Side-chain substitutions in a minibinder against a NUDIX domain protein

The target is a NUDIX domain-containing protein from Candidatus Saccharibacteria.

Target sequence: MIAGNIIHKKSAGGIVYSSGKFLTLHVTKYGEVVFPKGTIELGETPEQAAVREIAEETGYRVRIKVPLGKVSYEFDEDDGNRYRKTVHYYLFGLIDENEQPKPNREDHENDEGIENLWLSFDDAVTRLTHNESKEKLQKAAGLLNDD

Starting binder sequence: QDLYEGFTEEDKAIVRRHRRYLLRLLEERRRGERRRVSEGRRDRYVIVEEDFDEEEIEAMLRVYEEILA

Modelled complex:
């Protein structure tokens, strides 16, 4: 274990719900299914970053309904650094359900084969790669359904 | 400018449910209960799912009262 080199990253994104389905990204290169999220830029609030990142990665314009909390985790990378990443999650609705998405994805996202994937709750529970994503999905579903 | 402007009645129902959750979470914290830590995917991962701290809860509750007023 190497002491000293912890790099902090902050990201925001979350869960878009529309017409009974949840928006995810299928990363075909790695066979992963994830929620959209990206780096919070200088001068942005987490809310602003989340809305921007959803628009960039998925092409959908969204409005925040409620915050869903944070997840923090640490990991080592091949560059020899240890990273601590915090992700702010939000529940969103679509501004216009009829609008065709116009994503503006970066080159590495295109190389990874990223596709929008609208999933039912049951399919999302099964297919989401990470347990913390499944926990956020459960929280979102609880807020979207009857008491 | 106002990220919560234009809430529908369905949106307000979501806000009411989240308000109930936040009030329960605040009560649990006053009793000293800790939120569980999500399990990691690998031995070298340390994962903490942090919902909201008390200051965040109080700030959100104030916003929700305005939305629901």
């Amino acid at each position: 274990m190497i002491a000293g080199n912890i790099i902090h990253k902050k990201s925001a994104g979350g869960i878009v719900y529309s017409s009974g389905k949840f928006l995810t990204l299928h990363v075909t290169k790695y066979g992963e299914v994830v929620f959209p999220k990206g780096t919070i830029e200088l001068g942005e609030t987490p809310e602003q970053a989340a809305v921007r990142e959803i628009a960039e990665e998925t092409g959908y314009r969204v409005r925040i309904k409620v915050p869903l909390g944070k997840v923090s985790y640490e990991f080592d990378e091949d560059d020899g650094n240890r990273y601590r990443k915090t992700v702010h999650y939000y529940l969103f609705g679509l501004i216009d359900e009829n609008e065709q998405p116009k994503p503006n994805r970066e080159d590495h996202e295109n190389d990874e084969g990223i596709e929008n994937l609208w999933l039912s709750f049951d399919d999302a529970v099964t297919r989401l790669t990470h347990n913390e994503s499944k926990e956020k999905l459960q929280k979102a579903a609880g807020l979207l359904n009857d008491d | 400018q106002d990220l919560y402007e234009g809430f529908t009645e369905e949106d307000k129902a979501i806000v009411r449910r989240h308000r109930r959750y936040l009030l329960r979470l605040l009560e649990e914290r006053r009793r000293g209960e800790r939120r569980r830590v999500s399990e990691g995917r690998r031995d070298r991962y340390v994962i903490v799912e942090e919902d909201f701290d008390e200051e965040e809860i109080e700030a959100m509750l104030r916003v929700y009262e305005e939305i629901l007023a």

All structures and binding effects here are computed estimates that await experimental confirmation.

1. Per the model, the binder substitutions S38Y and R41T probably leave recognition of the target intact. Both lie in a loop, where neither original residue has a steady target contact. Y38 makes none either, and T41 only grazes target H130, N131 and E132. These positions appear to contribute little, and the starting design is kept.

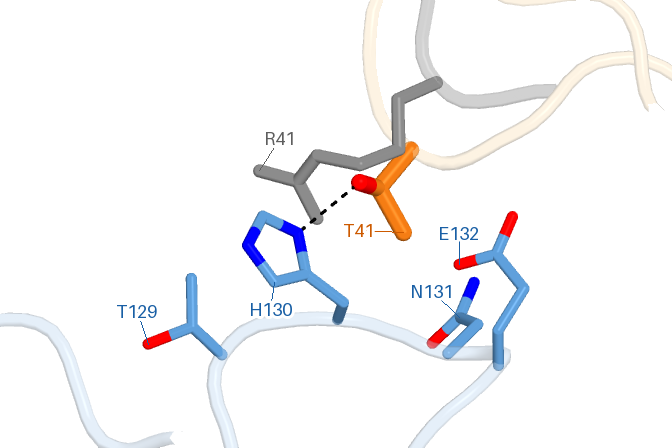
R41T beside target T129, H130, N131 and E132, with the old side chain gray, the new one orange and target residues blue. Only one of the repeated predictions is pictured each time, with dashes for its possible hydrogen bonds; the text goes by what most predictions agree on, which may be fewer bonds.

2. The mutant carrying H18I and R20K is predicted to bind far more weakly than the best design so far. In helix 1, H18 rests against target V66, P67 and L143 and hydrogen-bonds to the P67 backbone, while R20 forms a salt bridge with target D147. The mutant cannot be placed reliably. Lysine keeps the charge but isoleucine cannot replace the hydrogen bond, making H18I the likelier, though unproven, cause.

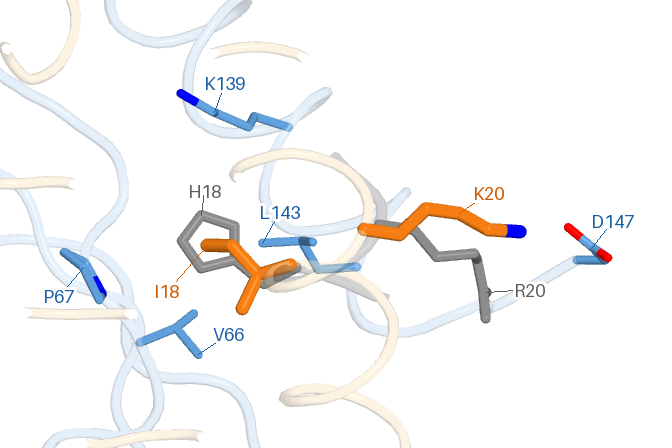
H18I and R20K with target V66, P67, K139, L143 and D147.

3. With V46M and D51I, predicted binding moves downward. In the binder's strand, V46 makes a backbone hydrogen bond with target E74, whereas M46 merely brushes target Y73 and E74. Isoleucine removes the salt bridge from loop residue D51 to target K139, and binder Y45 loses touch with target F75. Weakened attachment at both ends of the strand may explain the decline.

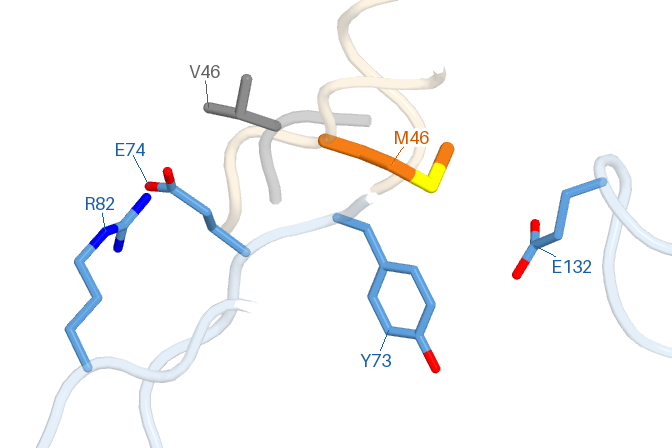
V46M with target Y73, E74, R82 and E132.

4. For R20E with R41V, the prediction is better binding. E20 gives up the salt bridge from helix 1 to target D147, and loop position 41 has no steady contact before or after. Elsewhere, binder E49 gains packing and a hydrogen bond with target S72. The substituted residues' own contacts do not explain the gain. Both substitutions are carried forward in the new best design so far.

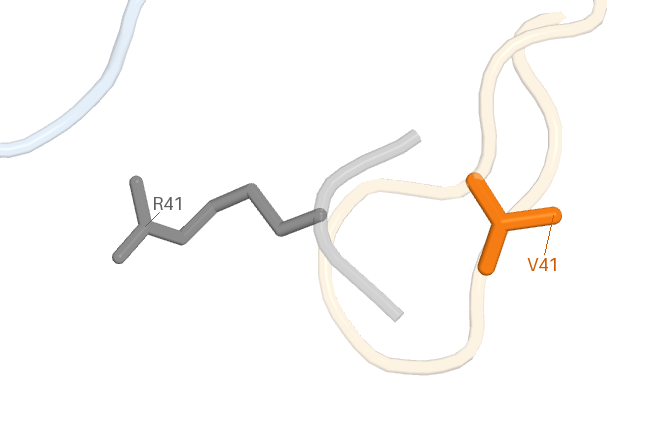
R41V, with the old binder laid onto the new pose and no target residue close enough to be drawn.

5. The R17P, E56I mutant is expected to bind the target far worse. R17, in helix 1, lies against target L143 and hydrogen-bonds to the backbone of target L143 and N145. E56, in helix 2, pairs with the charge of target K70. No dependable pose emerges for the mutant. Neither replacement can make those polar interactions, and proline may also distort the helix.

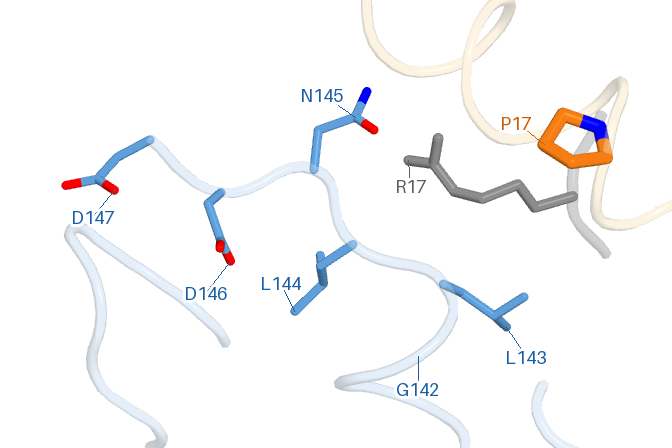
R17P with target G142 through D147.

6. According to the model, Y45E and E49Y probably impair recognition. Y45, just before the strand, stacks against target Y73 and F75 and hydrogen-bonds to target E132, while E45 only skims target E74 and F75. Y49 trades the bonds of E49 to target S72 for contacts with target V71 and E132. The backbone bond to target K70 passes from binder D51 to E50, suggesting a shifted strand as well as lost aromatic packing.

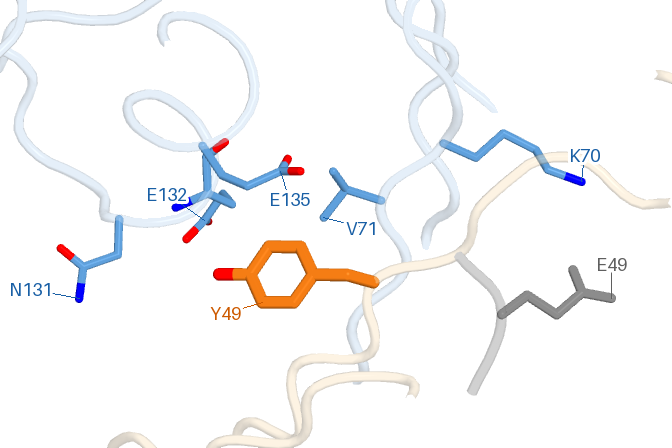
E49Y with target K70, V71, N131, E132 and E135, the old binder laid onto the new pose.

7. With R17E and R44E, the binder is predicted to bind more weakly than the best design so far. E17 still touches target L143 but loses the hydrogen bonds to the target backbone, and binder I14 also leaves L143. Loop position 44 stays marginal to target E74 and F75. Glutamate cannot donate hydrogen bonds as arginine does, and added negative charge may suit these acidic surroundings poorly.

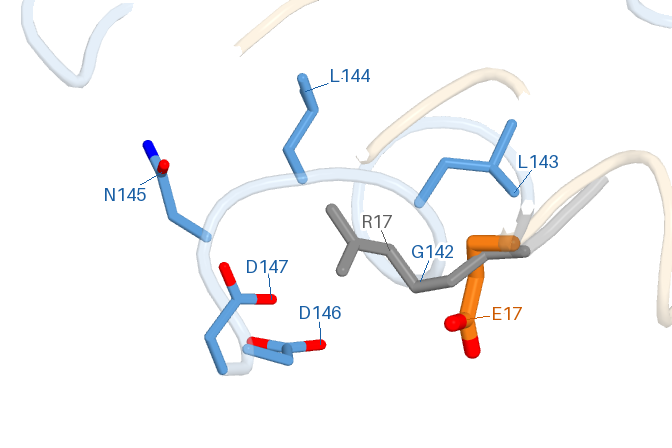
R17E with target G142 through D147.

8. E50D and E56P send predicted binding sharply downward. Like E50, the strand residue D50 sits near the like charge of target E135, though it adds a salt bridge to target K136. P56 loses the bridge to target K70, which binder D53 takes up, and binder Y21 leaves target K139. Since the new charge pairs do not compensate, proline disturbing helix 2 is a plausible cause.

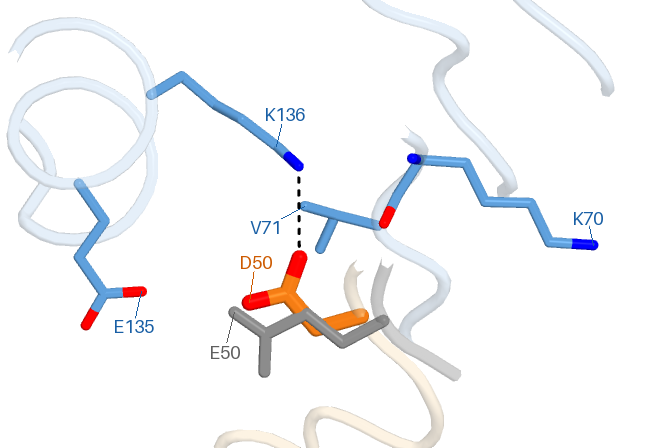
E50D with target K70, V71, E135 and K136.

9. For R17T with D51I, the computed verdict is much worse binding. R17 ties helix 1 to the backbone of target L143 and N145, and D51 now provides a backbone bond to target K70 alongside its salt bridge to target K139. The mutant's position on the target is uncertain. Threonine is probably too short to stand in for arginine, and isoleucine has no charge to offer.

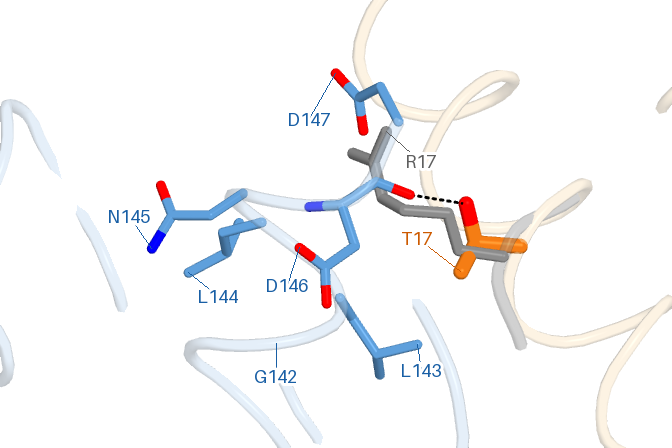
R17T with target G142 through D147.

10. The R17Q, Y45R mutant is predicted to bind the target worse. Q17 stays against target L143 without the hydrogen bonds of R17. R45 keeps contact with target Y73 and F75, exchanging a hydrogen bond to target E132 for one to Y73. As both positions retain their packing, the loss may lie in the polar interactions, which even glutamine fails to preserve at position 17.

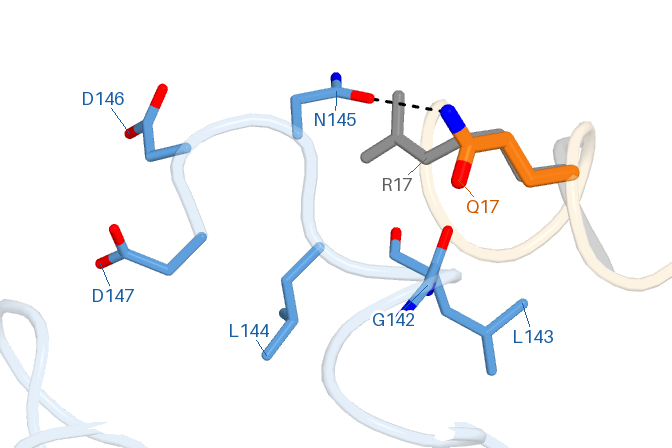
R17Q with target G142 through D147.

11. In the model, F7A and R42S probably leave recognition about the same. A7 gives up the contact of loop residue F7 with target K65, and loop position 42 has no steady partner in either form. Binder R17 gains a salt bridge to target D146. The F7 contact seems dispensable, or its loss is offset. The best design so far is unchanged.

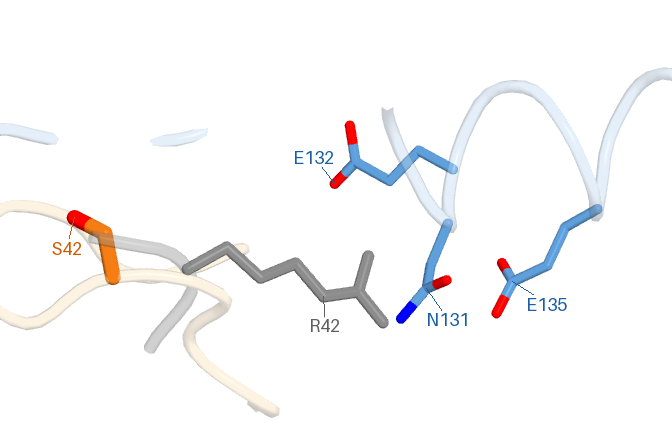
R42S with target N131, E132 and E135.

12. The mutant with E49L and Y64F is expected to bind more weakly than the best design so far. L49 abandons the strand's bonds to target S72 for target V71, E132 and E135. In helix 2, F64 settles against target V66, which Y64 hardly reaches. Binder R42 and R44 gain contacts, but binder H18, Y21 and Y45 lose packing with target P67, K139 and Y73, respectively. The new contacts apparently cannot repay this wider rearrangement.

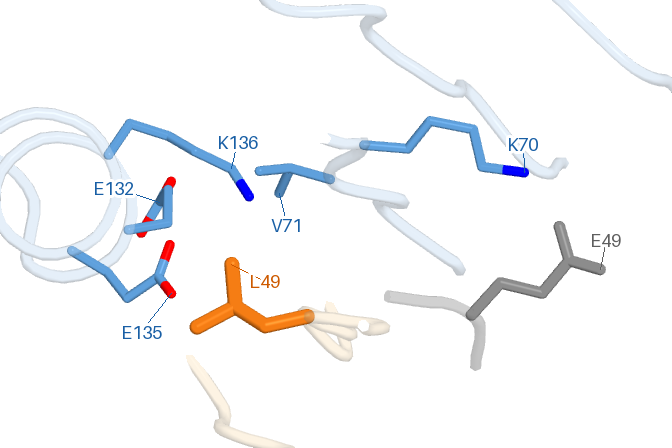
E49L with target K70, V71, E132, E135 and K136, the old binder laid onto the new pose.

13. With E5W and V48H, the predicted direction of binding is downward. In the N-terminal loop, W5 turns a glancing contact with target R63 into packing and a backbone hydrogen bond, and also reaches target I95. However, H48 loses the contacts of V48 with target S72, E74 and R84, and binder E49 detaches from S72 too. Valine favors strands, and losing this pairing probably outweighs the tryptophan's contacts.

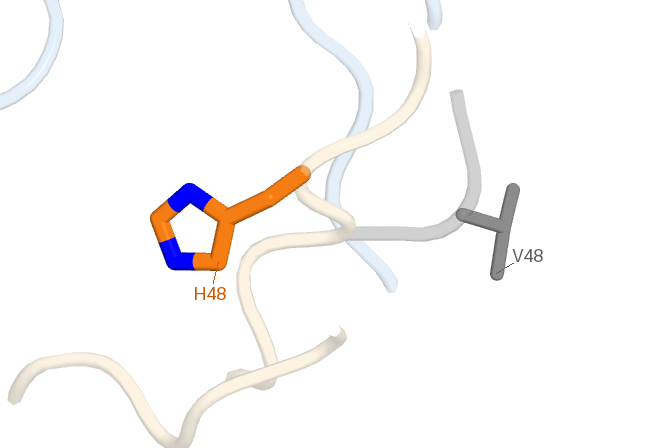
V48H, with the old binder laid onto the new pose and no target residue close enough to be drawn.

14. For Y21F with E50L, the model's call is far worse binding. F21, in helix 1, lies against target K139 just as Y21 does. L50 removes the like-charge encounter with target E135 and forms a backbone hydrogen bond with target K70. These changes look harmless or helpful, so the contacts do not explain the drop.

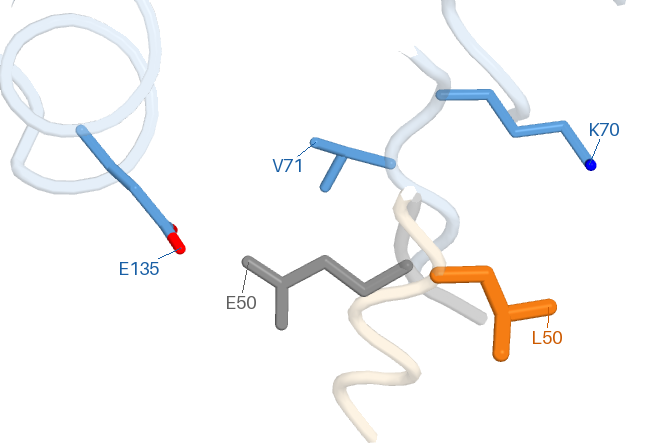
E50L with target K70, V71 and E135.

15. The R17I, D53W mutant is computed to bind the target worse. I17 keeps contact with target L143 but cannot donate the arginine's hydrogen bonds, and neighboring binder H18 loses its hold on target P67. In the loop after the strand, W53 only brushes target K70, as D53 does. Hydrophobic contact at position 17 seems insufficient to secure helix 1.

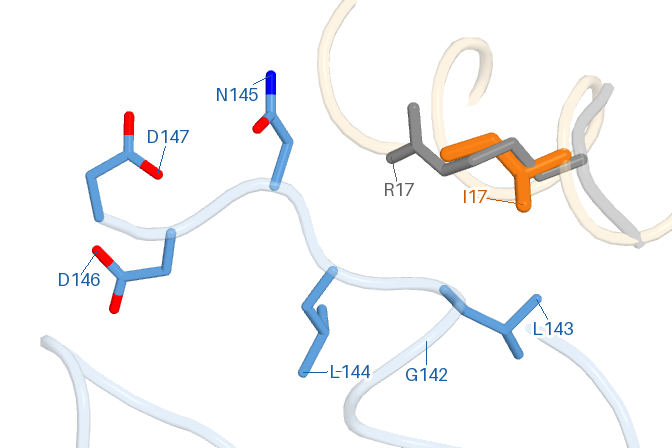
R17I with target G142 through D147.

16. Per the model, D51Q and Y64L probably impair recognition severely. Q51 keeps neither the backbone bond to target K70 nor the salt bridge to target K139. L64 meets target V66, and binder L3 and Y4 gain contacts around target E47, Q48 and V51, but binder I14, H18 and V48 lose packing. Position 51 may need its negative charge, although Y64L could share responsibility.

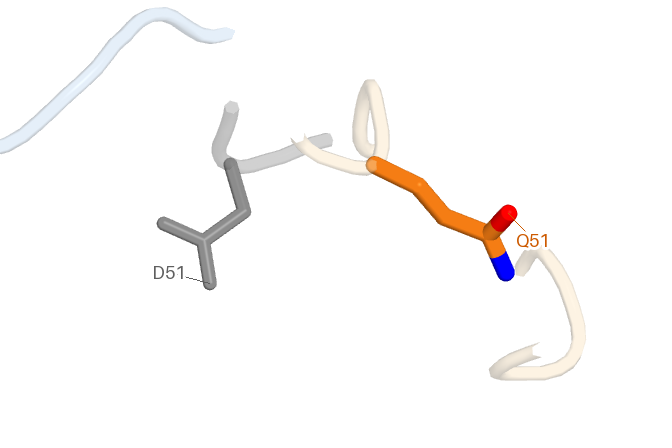
D51Q, with the old binder laid onto the new pose and no target residue close enough to be drawn.

17. The mutant with L3F and V46A is predicted to bind more strongly than the best design so far. In the N-terminal loop, L3 touches only target E47, whereas the larger F3 also covers target Q48, V51 and I64. Binder Y4 gains packing and a hydrogen bond with target E47, and binder D53 bridges to target K70. A46 preserves the backbone bond to target E74. Fuller coverage by the aromatic ring is a plausible explanation, though neither substitution is tested alone. Both are carried forward.

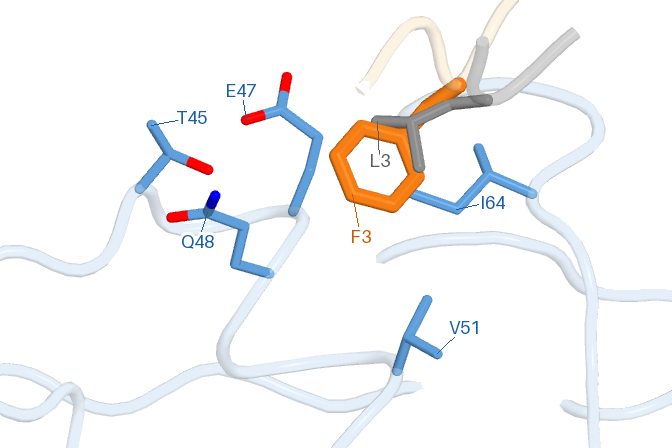
L3F with target T45, E47, Q48, V51 and I64.

18. E28R and E49F move predicted binding steeply downward. E28, in helix 1, has no lasting target contact, while E49 pairs with the backbone of target S72. The model finds no convincing placement for the mutant. As with tyrosine and leucine, a bulky, more hydrophobic residue at 49 may upset strand pairing, though the charge reversal at 28 could contribute.

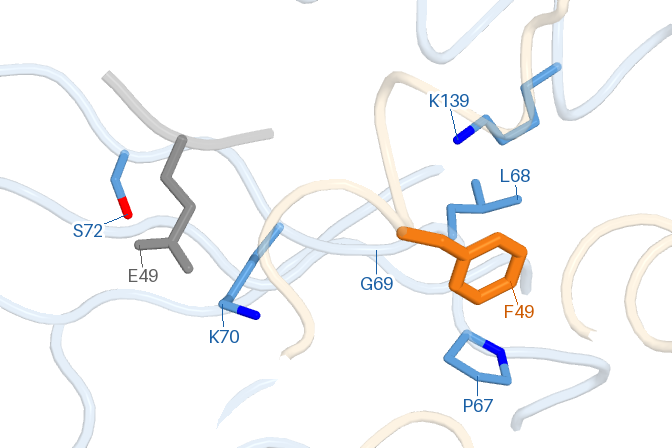
E49F with target P67, L68, G69, K70, S72 and K139, the mutant laid onto the earlier design's pose.

19. For Y4L with D51W, the prediction is far worse binding. L4 loses the tyrosine's hydrogen bond to target E47 and its packing with target E47, I64 and P67, and binder F3 slips off target E47, Q48 and V51. W51 keeps the backbone bond to target K70 and leans on target K136, but forfeits the salt bridge to target K139. Y4 probably helps hold F3 in place.

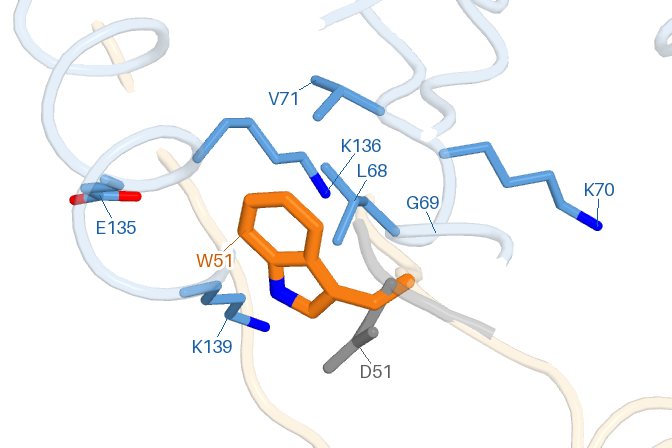
D51W with target L68, G69, K70, V71, E135, K136 and K139.

The best design overall is mutant 17, which carries L3F, R20E, R41V and V46A. It is predicted to bind better than the starting design, with a confidently modelled interface.

Final binder sequence: QDFYEGFTEEDKAIVRRHREYLLRLLEERRRGERRRVSEGVRDRYAIVEEDFDEEEIEAMLRVYEEILA

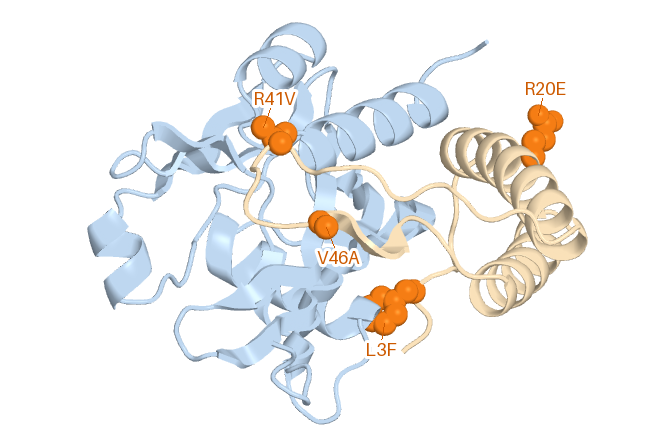
The whole final complex, with the target pale blue, the binder pale orange and side chains that differ from the start as orange spheres.

Because every mutant combines substitutions, the preferences of single positions are inferences. The predictions favor a binder strand that pairs with the target backbone through binder residues 46, 48, 49 and 51, facing target E74, S72 and K70. Alanine or valine suits position 46, valine suits 48 and glutamate suits 49. Alongside them, the predictions favor tyrosine at 45 against target Y73 and F75, aspartate at 51 for target K139, and glutamate at 56 for target K70. Glutamate is also best retained at 50, despite its like-charged neighbor.

In helix 1, the predictions favor arginine at 17 to reach the backbone of target L143 and N145, with I14 and H18 covering the hydrophobic patch of target V66, P67 and L143. At the N-terminus, they favor the aromatic pair F3 and Y4 against target E47, V51 and I64. Binder positions 7, 38, 41 and 42 appear tolerant, and the salt bridge from position 20 is dispensable. The changes to avoid, by these predictions, are proline in the helices, bulky hydrophobic residues at 49, loss of charge at 51 and replacement of R17.